# Tracing side-chain changes in a minibinder against a restriction endonuclease

The target was a restriction endonuclease, or possibly one domain of it.

Target sequence: MTNKEFVFLYPIPEIINFEVKNHGWHEKGGVEAFRKKYGDMLNKCIDQRYRQKGFGINWAIFDDCAVSEIIEIRSSDRIIKVGLDFKTHTTKKVYPNQDNILSQISGVRVIRIAGFHMWDCVEKLAKRAYEIGLDTLVDEDLTEFFSWRINDRDFTTDKYPTHNPRKKVSIDFMRARKQRPWLWQNY

Starting binder sequence: ETEWERMMKLMYKIMRLARELGVPYEYIEAFSFAVYHADPEPIEKFMLELLEALESGKATAEEIMEELREFFRKHLAKNKDFRLTFGFL

Here is the predicted structure of the unmutated complex.
Amino acid sequence: MTNKEFVFLYPIPEIINFEVKNHGWHEKGGVEAFRKKYGDMLNKCIDQRYRQKGFGINWAIFDDCAVSEIIEIRSSDRIIKVGLDFKTHTTKKVYPNQDNILSQISGVRVIRIAGFHMWDCVEKLAKRAYEIGLDTLVDEDLTEFFSWRINDRDFTTDKYPTHNPRKKVSIDFMRARKQRPWLWQNY
Amino acid sequence: ETEWERMMKLMYKIMRLARELGVPYEYIEAFSFAVYHADPEPIEKFMLELLEALESGKATAEEIMEELREFFRKHLAKNKDFRLTFGFL
């Protein structure tokens, strides 16, 4: 029996509103239309990639924040308080304790991690999860790069991220990812 | 506007402009890594200089890539995670 958990780091208004505002200016219908597209696509990805694949859903937020209104939260979902205020994180560059986050997801064997920001808190948590023996992968689509990926013609909501991204990156970039197993799986 | 908001605005604007100019995605990802892992004063100074170059309309993608490589060499060379992930740049 495999306990599978998906963790989304910091789906909070302070970040999501910022993402939508900074990327939605050129959307037909403006920032409001982009906000709807972003939310619809994000919720659909999480549903098709994780909920329908038997993953528990975990929303990790700073202690002084709420989950953004664009997030579809279900009664089976967990809200994880990370033990740190967003204000402290952003003013003192102090990070949540990764083991504190992981301990709130007891019994997990397979973990998938997304959220904000890819090369900061997401990568840090994924590295720690891998180090303690979890079957770990980052969903690189569902990070700050989501605002661009949802506009790619070949983007799909039901496909698990692969080592061959739809945006066509160099083979050296893909090979470098193999040295970080939490960023790479064989397909 | 907080300092974090200011830094994120700079990062997102640079990333968008660089991508529109044709800078390869791997440079853009490496840049975002640098924003989180380089010392605060050098990266902020670099971002302001880079934004000015991008907004001038005169920079080429190749020139931006070279500026990025020089910053990485100076400020990320001893970061093991950077070398493992982006050392091919």

All structures and outcomes described here were computed, and none was measured.

## The acidic residues of helices 2 and 5

With E5S/E29I/D81W, the first step, predicted binding came out much weaker than for the starting design. Binder Glu29, on helix 2, had formed a salt bridge with target Arg177 and a hydrogen bond to target Trp119, neither of which isoleucine could make. On helix 5, Trp81 still lay against target Arg180 but lost the salt bridges from Asp81 to that residue and target Lys127. Position 5 only grazed target Phe18 either way. The missing charge pairs probably explained the drop, and the starting design remained the parent sequence, the best so far and the basis for the next step.

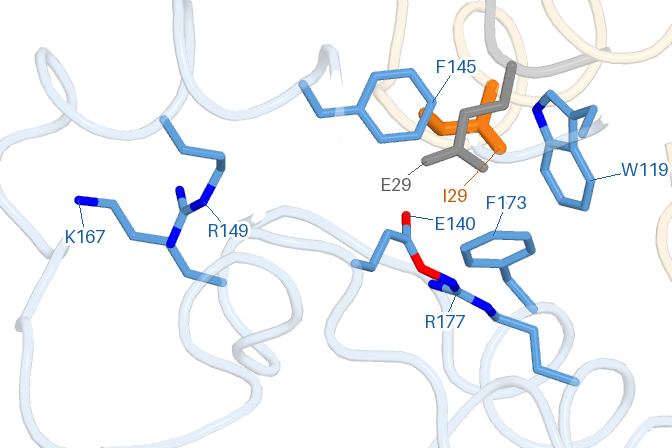
E29I is shown with the old side chain in gray, the new one in orange, and target residues including Trp119, Phe145 and Arg177 in blue. Only one of the repeated predictions is pictured each time, with dashes for its possible hydrogen bonds; the description keeps to bonds found in a majority of the models.

D81N/F88R in the binder was expected to lower affinity sharply. Asparagine is about the size of aspartate but neutral, and Asn81 replaced the salt bridges with a backbone hydrogen bond to target Arg180. Binder Phe88 had rested on target Asp172, Phe173 and Ala176, whereas Arg88 hardly reached Asp172. Either loss could have mattered, and neither change was kept.

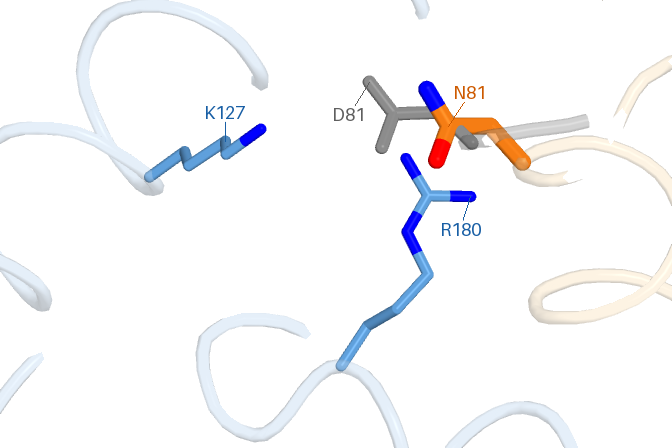
D81N is shown beside target Lys127 and Arg180.

## Around target Phe18, Trp119 and Trp148

Versus the parent sequence, M8L/H37N was predicted to bind better. Leu8 kept methionine's contact with target Phe18 and added one with target His117, while binder Trp4 and Glu5 also settled against Phe18. Asn37 preserved the hydrogen bond from His37 to the backbone of target Trp119. A closer fit of helix 1 may have outweighed losses elsewhere, including the hydrogen bond from binder Tyr12 to His117. Both changes were carried forward.

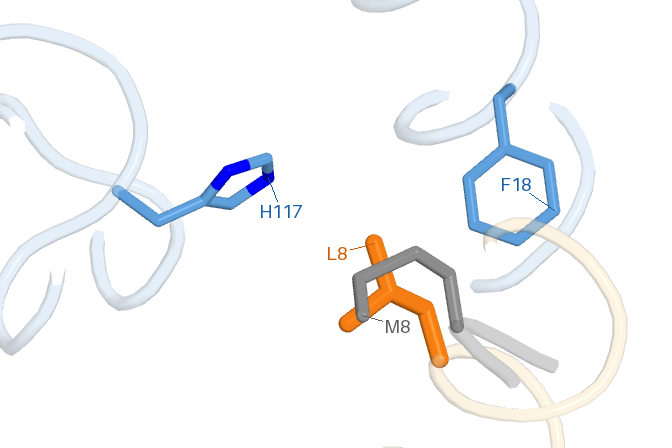
M8L is shown with target Phe18 and His117.

When the binder underwent Y25R/S32E/P42E, its complex was predicted to form more readily. Tyr25 had contacted target Arg149 and Asn164, whereas Arg25 lay on target Trp148, the kind of aromatic surface that suits arginine's flat, charged end. Glu32 rested against target Trp119, which serine had only brushed, and binder Arg19 gained a hydrogen bond to the backbone of target Ser147. These gains apparently offset placing Arg25 and Glu32 near like charges, target Arg149 and Glu144 respectively. Position 42 had no lasting contact. All three changes entered the parent sequence.

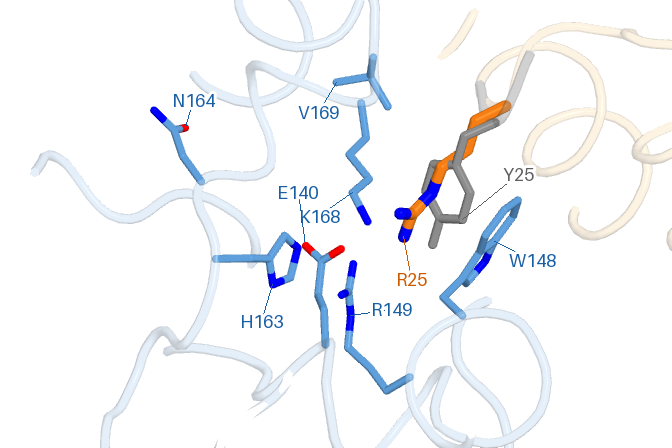
Y25R is shown among target residues including Trp148, Arg149 and Asn164.

As a variant of the parent sequence, Y12F/E32S was a much weaker binder in the prediction. Phe12 stayed against target Phe18, Glu19 and His23, but without a hydroxyl it could not hydrogen-bond to Glu19. Ser32 gave up most of the contact with target Trp119, and binder Arg25 came off target Trp148. The hydroxyl plausibly mattered, although this discarded pair did not isolate it.

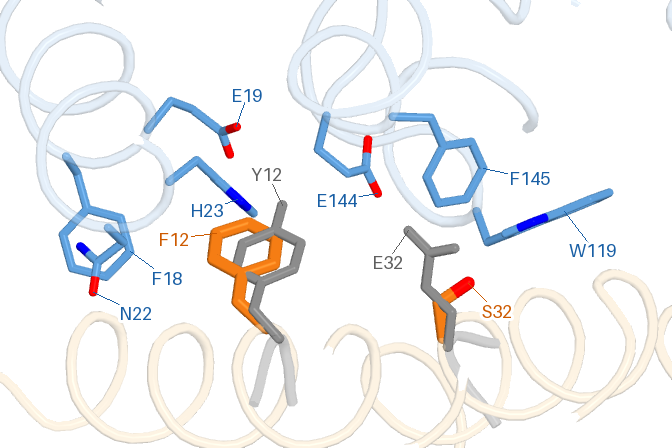
Y12F/E32S is shown with target residues including Phe18, Glu19, His23 and Trp119.

The W4Y/I28V form of the binder was modelled to grip the target about as tightly as the parent sequence. Tyr4 covered target Ile15, Phe86 and Thr90 as tryptophan had, though it missed Phe18, and Val28 still met target Trp148. Both sites seemed to tolerate a smaller side chain of similar character. With no clear gain, the parent sequence stayed as it was.

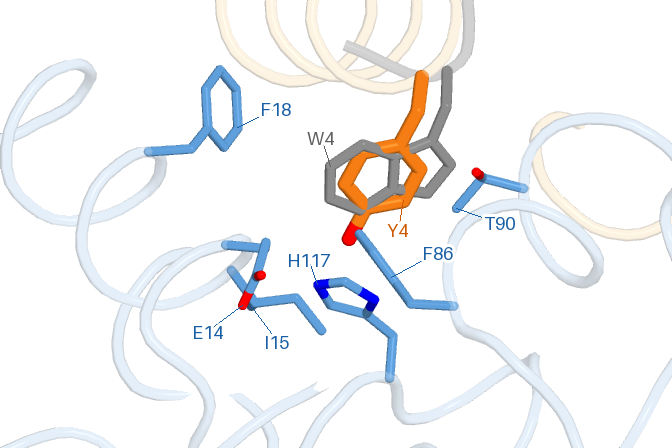
W4Y is shown with target residues including Ile15, Phe18, Phe86 and Thr90.

With E32S/N37H, which restored two starting residues, computed binding came out weaker than for the parent sequence. His37 made the same hydrogen bond as asparagine to the backbone of target Trp119, while Ser32 exchanged packing against that tryptophan for a hydrogen bond to it. Both steps that restored Ser32 thus fared poorly, suggesting that the longer glutamate fitted better, though each included another change. The pair was dropped.

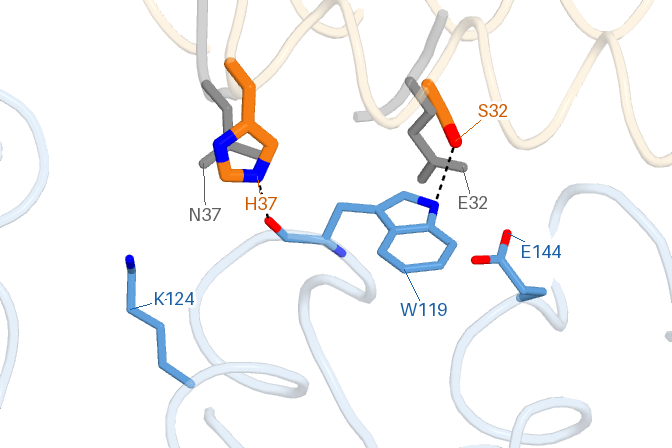
E32S/N37H is shown with target Trp119, Lys124 and Glu144.

## The target's charged patches and the binder's loops

L8A/E29R in the binder was expected to lower affinity greatly, and was not kept. No reliable binding arrangement emerged, so the new contacts could not be read. In the parent sequence, Leu8 had touched target Phe18, and Glu29 had sat near target Glu140. Reversing a charge beside a like charge can look attractive, but target Arg177, the original partner of Glu29, might have repelled an arginine. Alanine also offered Phe18 much less hydrophobic surface.

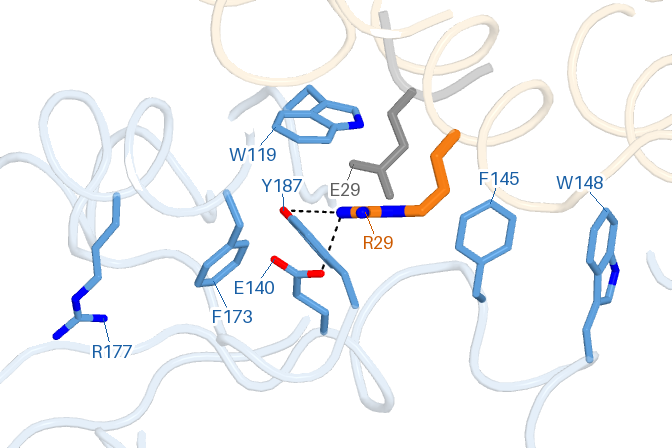
E29R is shown with target residues including Trp119, Glu140 and Arg177.

Versus the parent sequence, R25V/D81Y was predicted to bind far worse. Val25 kept contact with target Trp148. Tyr81 lay against target Lys127 and Arg180 and formed hydrogen bonds with both, but the salt bridges were gone. Neutral contacts seemed a poor substitute for a negative charge beside these basic residues, although the valine may have shared the blame. Both changes were set aside.

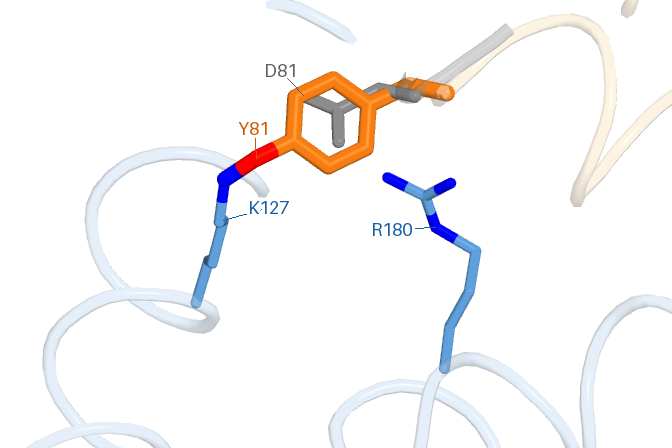
D81Y is shown beside target Lys127 and Arg180.

When the binder underwent P24S/A30G/F88H, its complex was expected to form about as readily as before. Positions 24 and 30 had no persistent target contact in either form. His88, in the binder's terminal loop, stayed on target Asp172 and Phe173 but left Ala176, so a more polar ring appeared acceptable there. The parent sequence was retained.

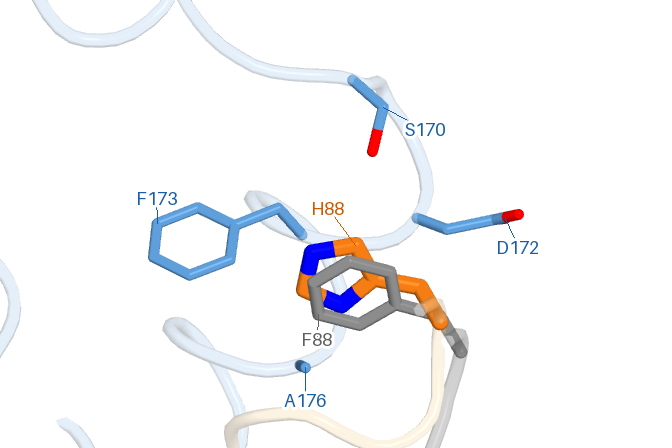
F88H is shown with target Ser170, Asp172, Phe173 and Ala176.

## Helix 1 and the binder's C-terminal region

As a variant of the parent sequence, L8H/Y12R was predicted to be a weaker binder. His8 still met target Phe18, though with a more polar side chain than leucine. Arg12 formed a salt bridge with target Glu19 and touched His23, but lost tyrosine's packing against target Phe18, Glu19 and Asn22. The new charge pair apparently could not make up for a poorer fit around Phe18, and the changes were discarded.

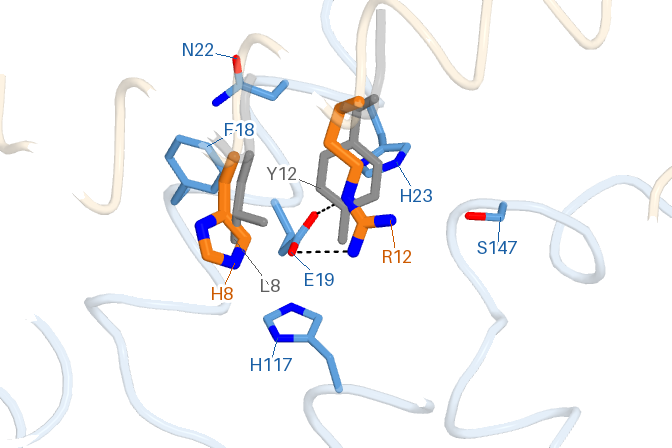
L8H/Y12R is shown with target residues including Phe18, Glu19, Asn22 and His23.

The Y12W/D81P form was modelled to grip the target far less tightly, and was also discarded. Trp12 kept tyrosine's neighbours but lacked its hydrogen bond to target Glu19. Pro81 made no stable target contact, and proline, having no backbone amide hydrogen, may also have disturbed helix 5. The binder shifted on the target, with Tyr36 losing target His117 and Asn37 losing its hydrogen bond to target Trp119.

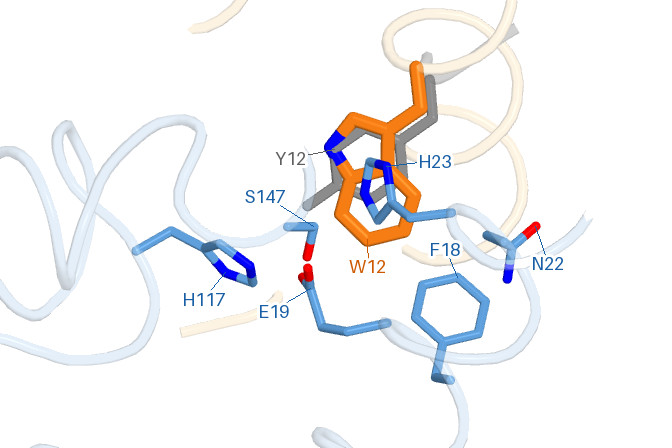
Y12W is shown with target residues including Phe18, Glu19, Asn22 and His23.

With R16E/L84I, predicted binding came out weaker than for the parent sequence. Arg16 had only skimmed target Asn22 and Trp25, and Glu16 held no regular contact. Ile84 sat more firmly on the target than leucine had, against Gln179 and Arg180. These local contacts did not readily explain the decline, though binder Tyr12 also slipped off target Phe18. Neither change was adopted.

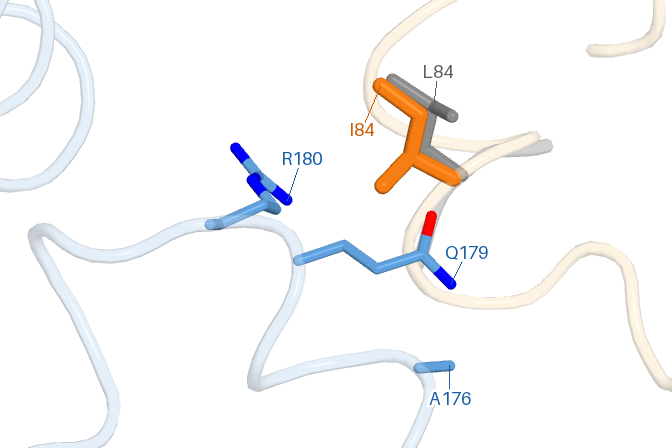
L84I is shown with target Ala176, Gln179 and Arg180.

E67A/F88H in the binder was expected to raise affinity, and both changes were kept. Position 67, on helix 4, had no sustained target contact before or after. His88 retained only target Ala176 among phenylalanine's partners, while binder Glu26 came against target Asp172, a like charge, and binder Leu84 against target Arg180. The contacts gave no clear reason for the gain. F88H had earlier been part of a neutral step, but its companions differed, so neither change could be credited alone.

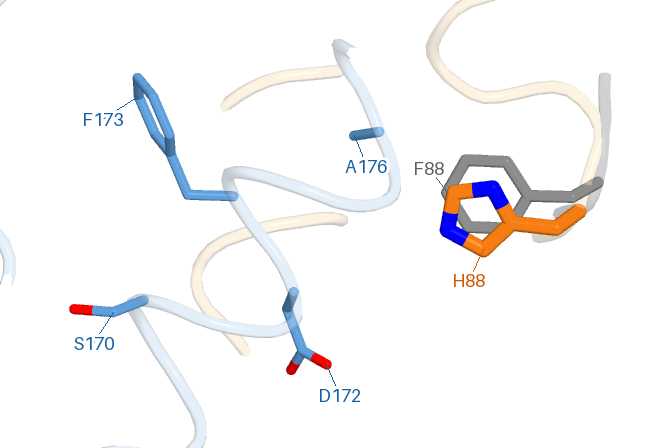
F88H is shown near target Ser170, Asp172, Phe173 and Ala176.

Versus this new parent sequence, Y12K/R19H was computed to bind far worse. Lys12 reached target Phe18 and formed a salt bridge with target Glu19, but lost the ring's packing against Glu19 and His23. Binder His19 stayed on target Trp148 without arginine's hydrogen bond to the backbone of target Ser147. As with Arg12, a flexible cation seemed unable to replace tyrosine, though the lost backbone bond may also have counted. The pair was not kept.

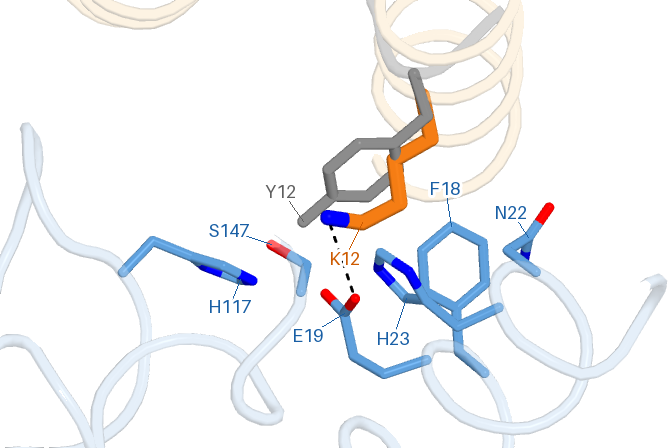
Y12K is shown with target residues including Phe18, Glu19 and His23.

## The whole interface

The best design carried M8L/Y25R/S32E/H37N/P42E/E67A/F88H. It was predicted to bind far better than the starting design, and its interface was modelled with confidence.

Final binder sequence: ETEWERMLKLMYKIMRLARELGVPREYIEAFEFAVYNADPEEIEKFMLELLEALESGKATAEEIMEALREFFRKHLAKNKDFRLTFGHL

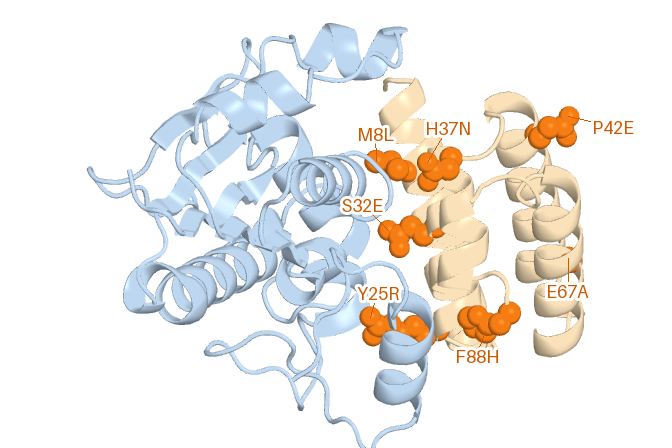
The final complex is shown with the target in pale blue, the binder in pale orange, and the side chains that differ from the start as orange spheres.

Because changes always came in groups, the preferences at single positions remained inferences. On binder helix 1, the predictions favored hydrophobic cover around target Phe18, with an aromatic residue at position 4 and leucine at 8. At 12 they favored tyrosine, which combined ring packing with a hydrogen bond to target Glu19. Arg16 and Arg19 were best left in place.

On helix 2, the predictions favored side chains that reached the target's tryptophans: Arg25 and a branched hydrophobic residue at 28 against Trp148, and Glu32 against Trp119. Binder Phe33, Tyr36 and Phe86 also lay on Trp119 but were never varied. The best design used Asn37 to hydrogen-bond to that residue's backbone and to target Lys124, and kept Glu29 paired with target Arg177. Toward the binder's C-terminus, the predictions favored Asp81 bridging target Lys127 and Arg180, and a ring such as histidine or phenylalanine at 88.

The changes to avoid were those that removed the negative charge at binder position 29 or 81, replaced Tyr12, or shortened Glu32 to serine. Every step containing one of them lowered predicted binding, even when the new residue made a hydrogen bond or salt bridge of its own.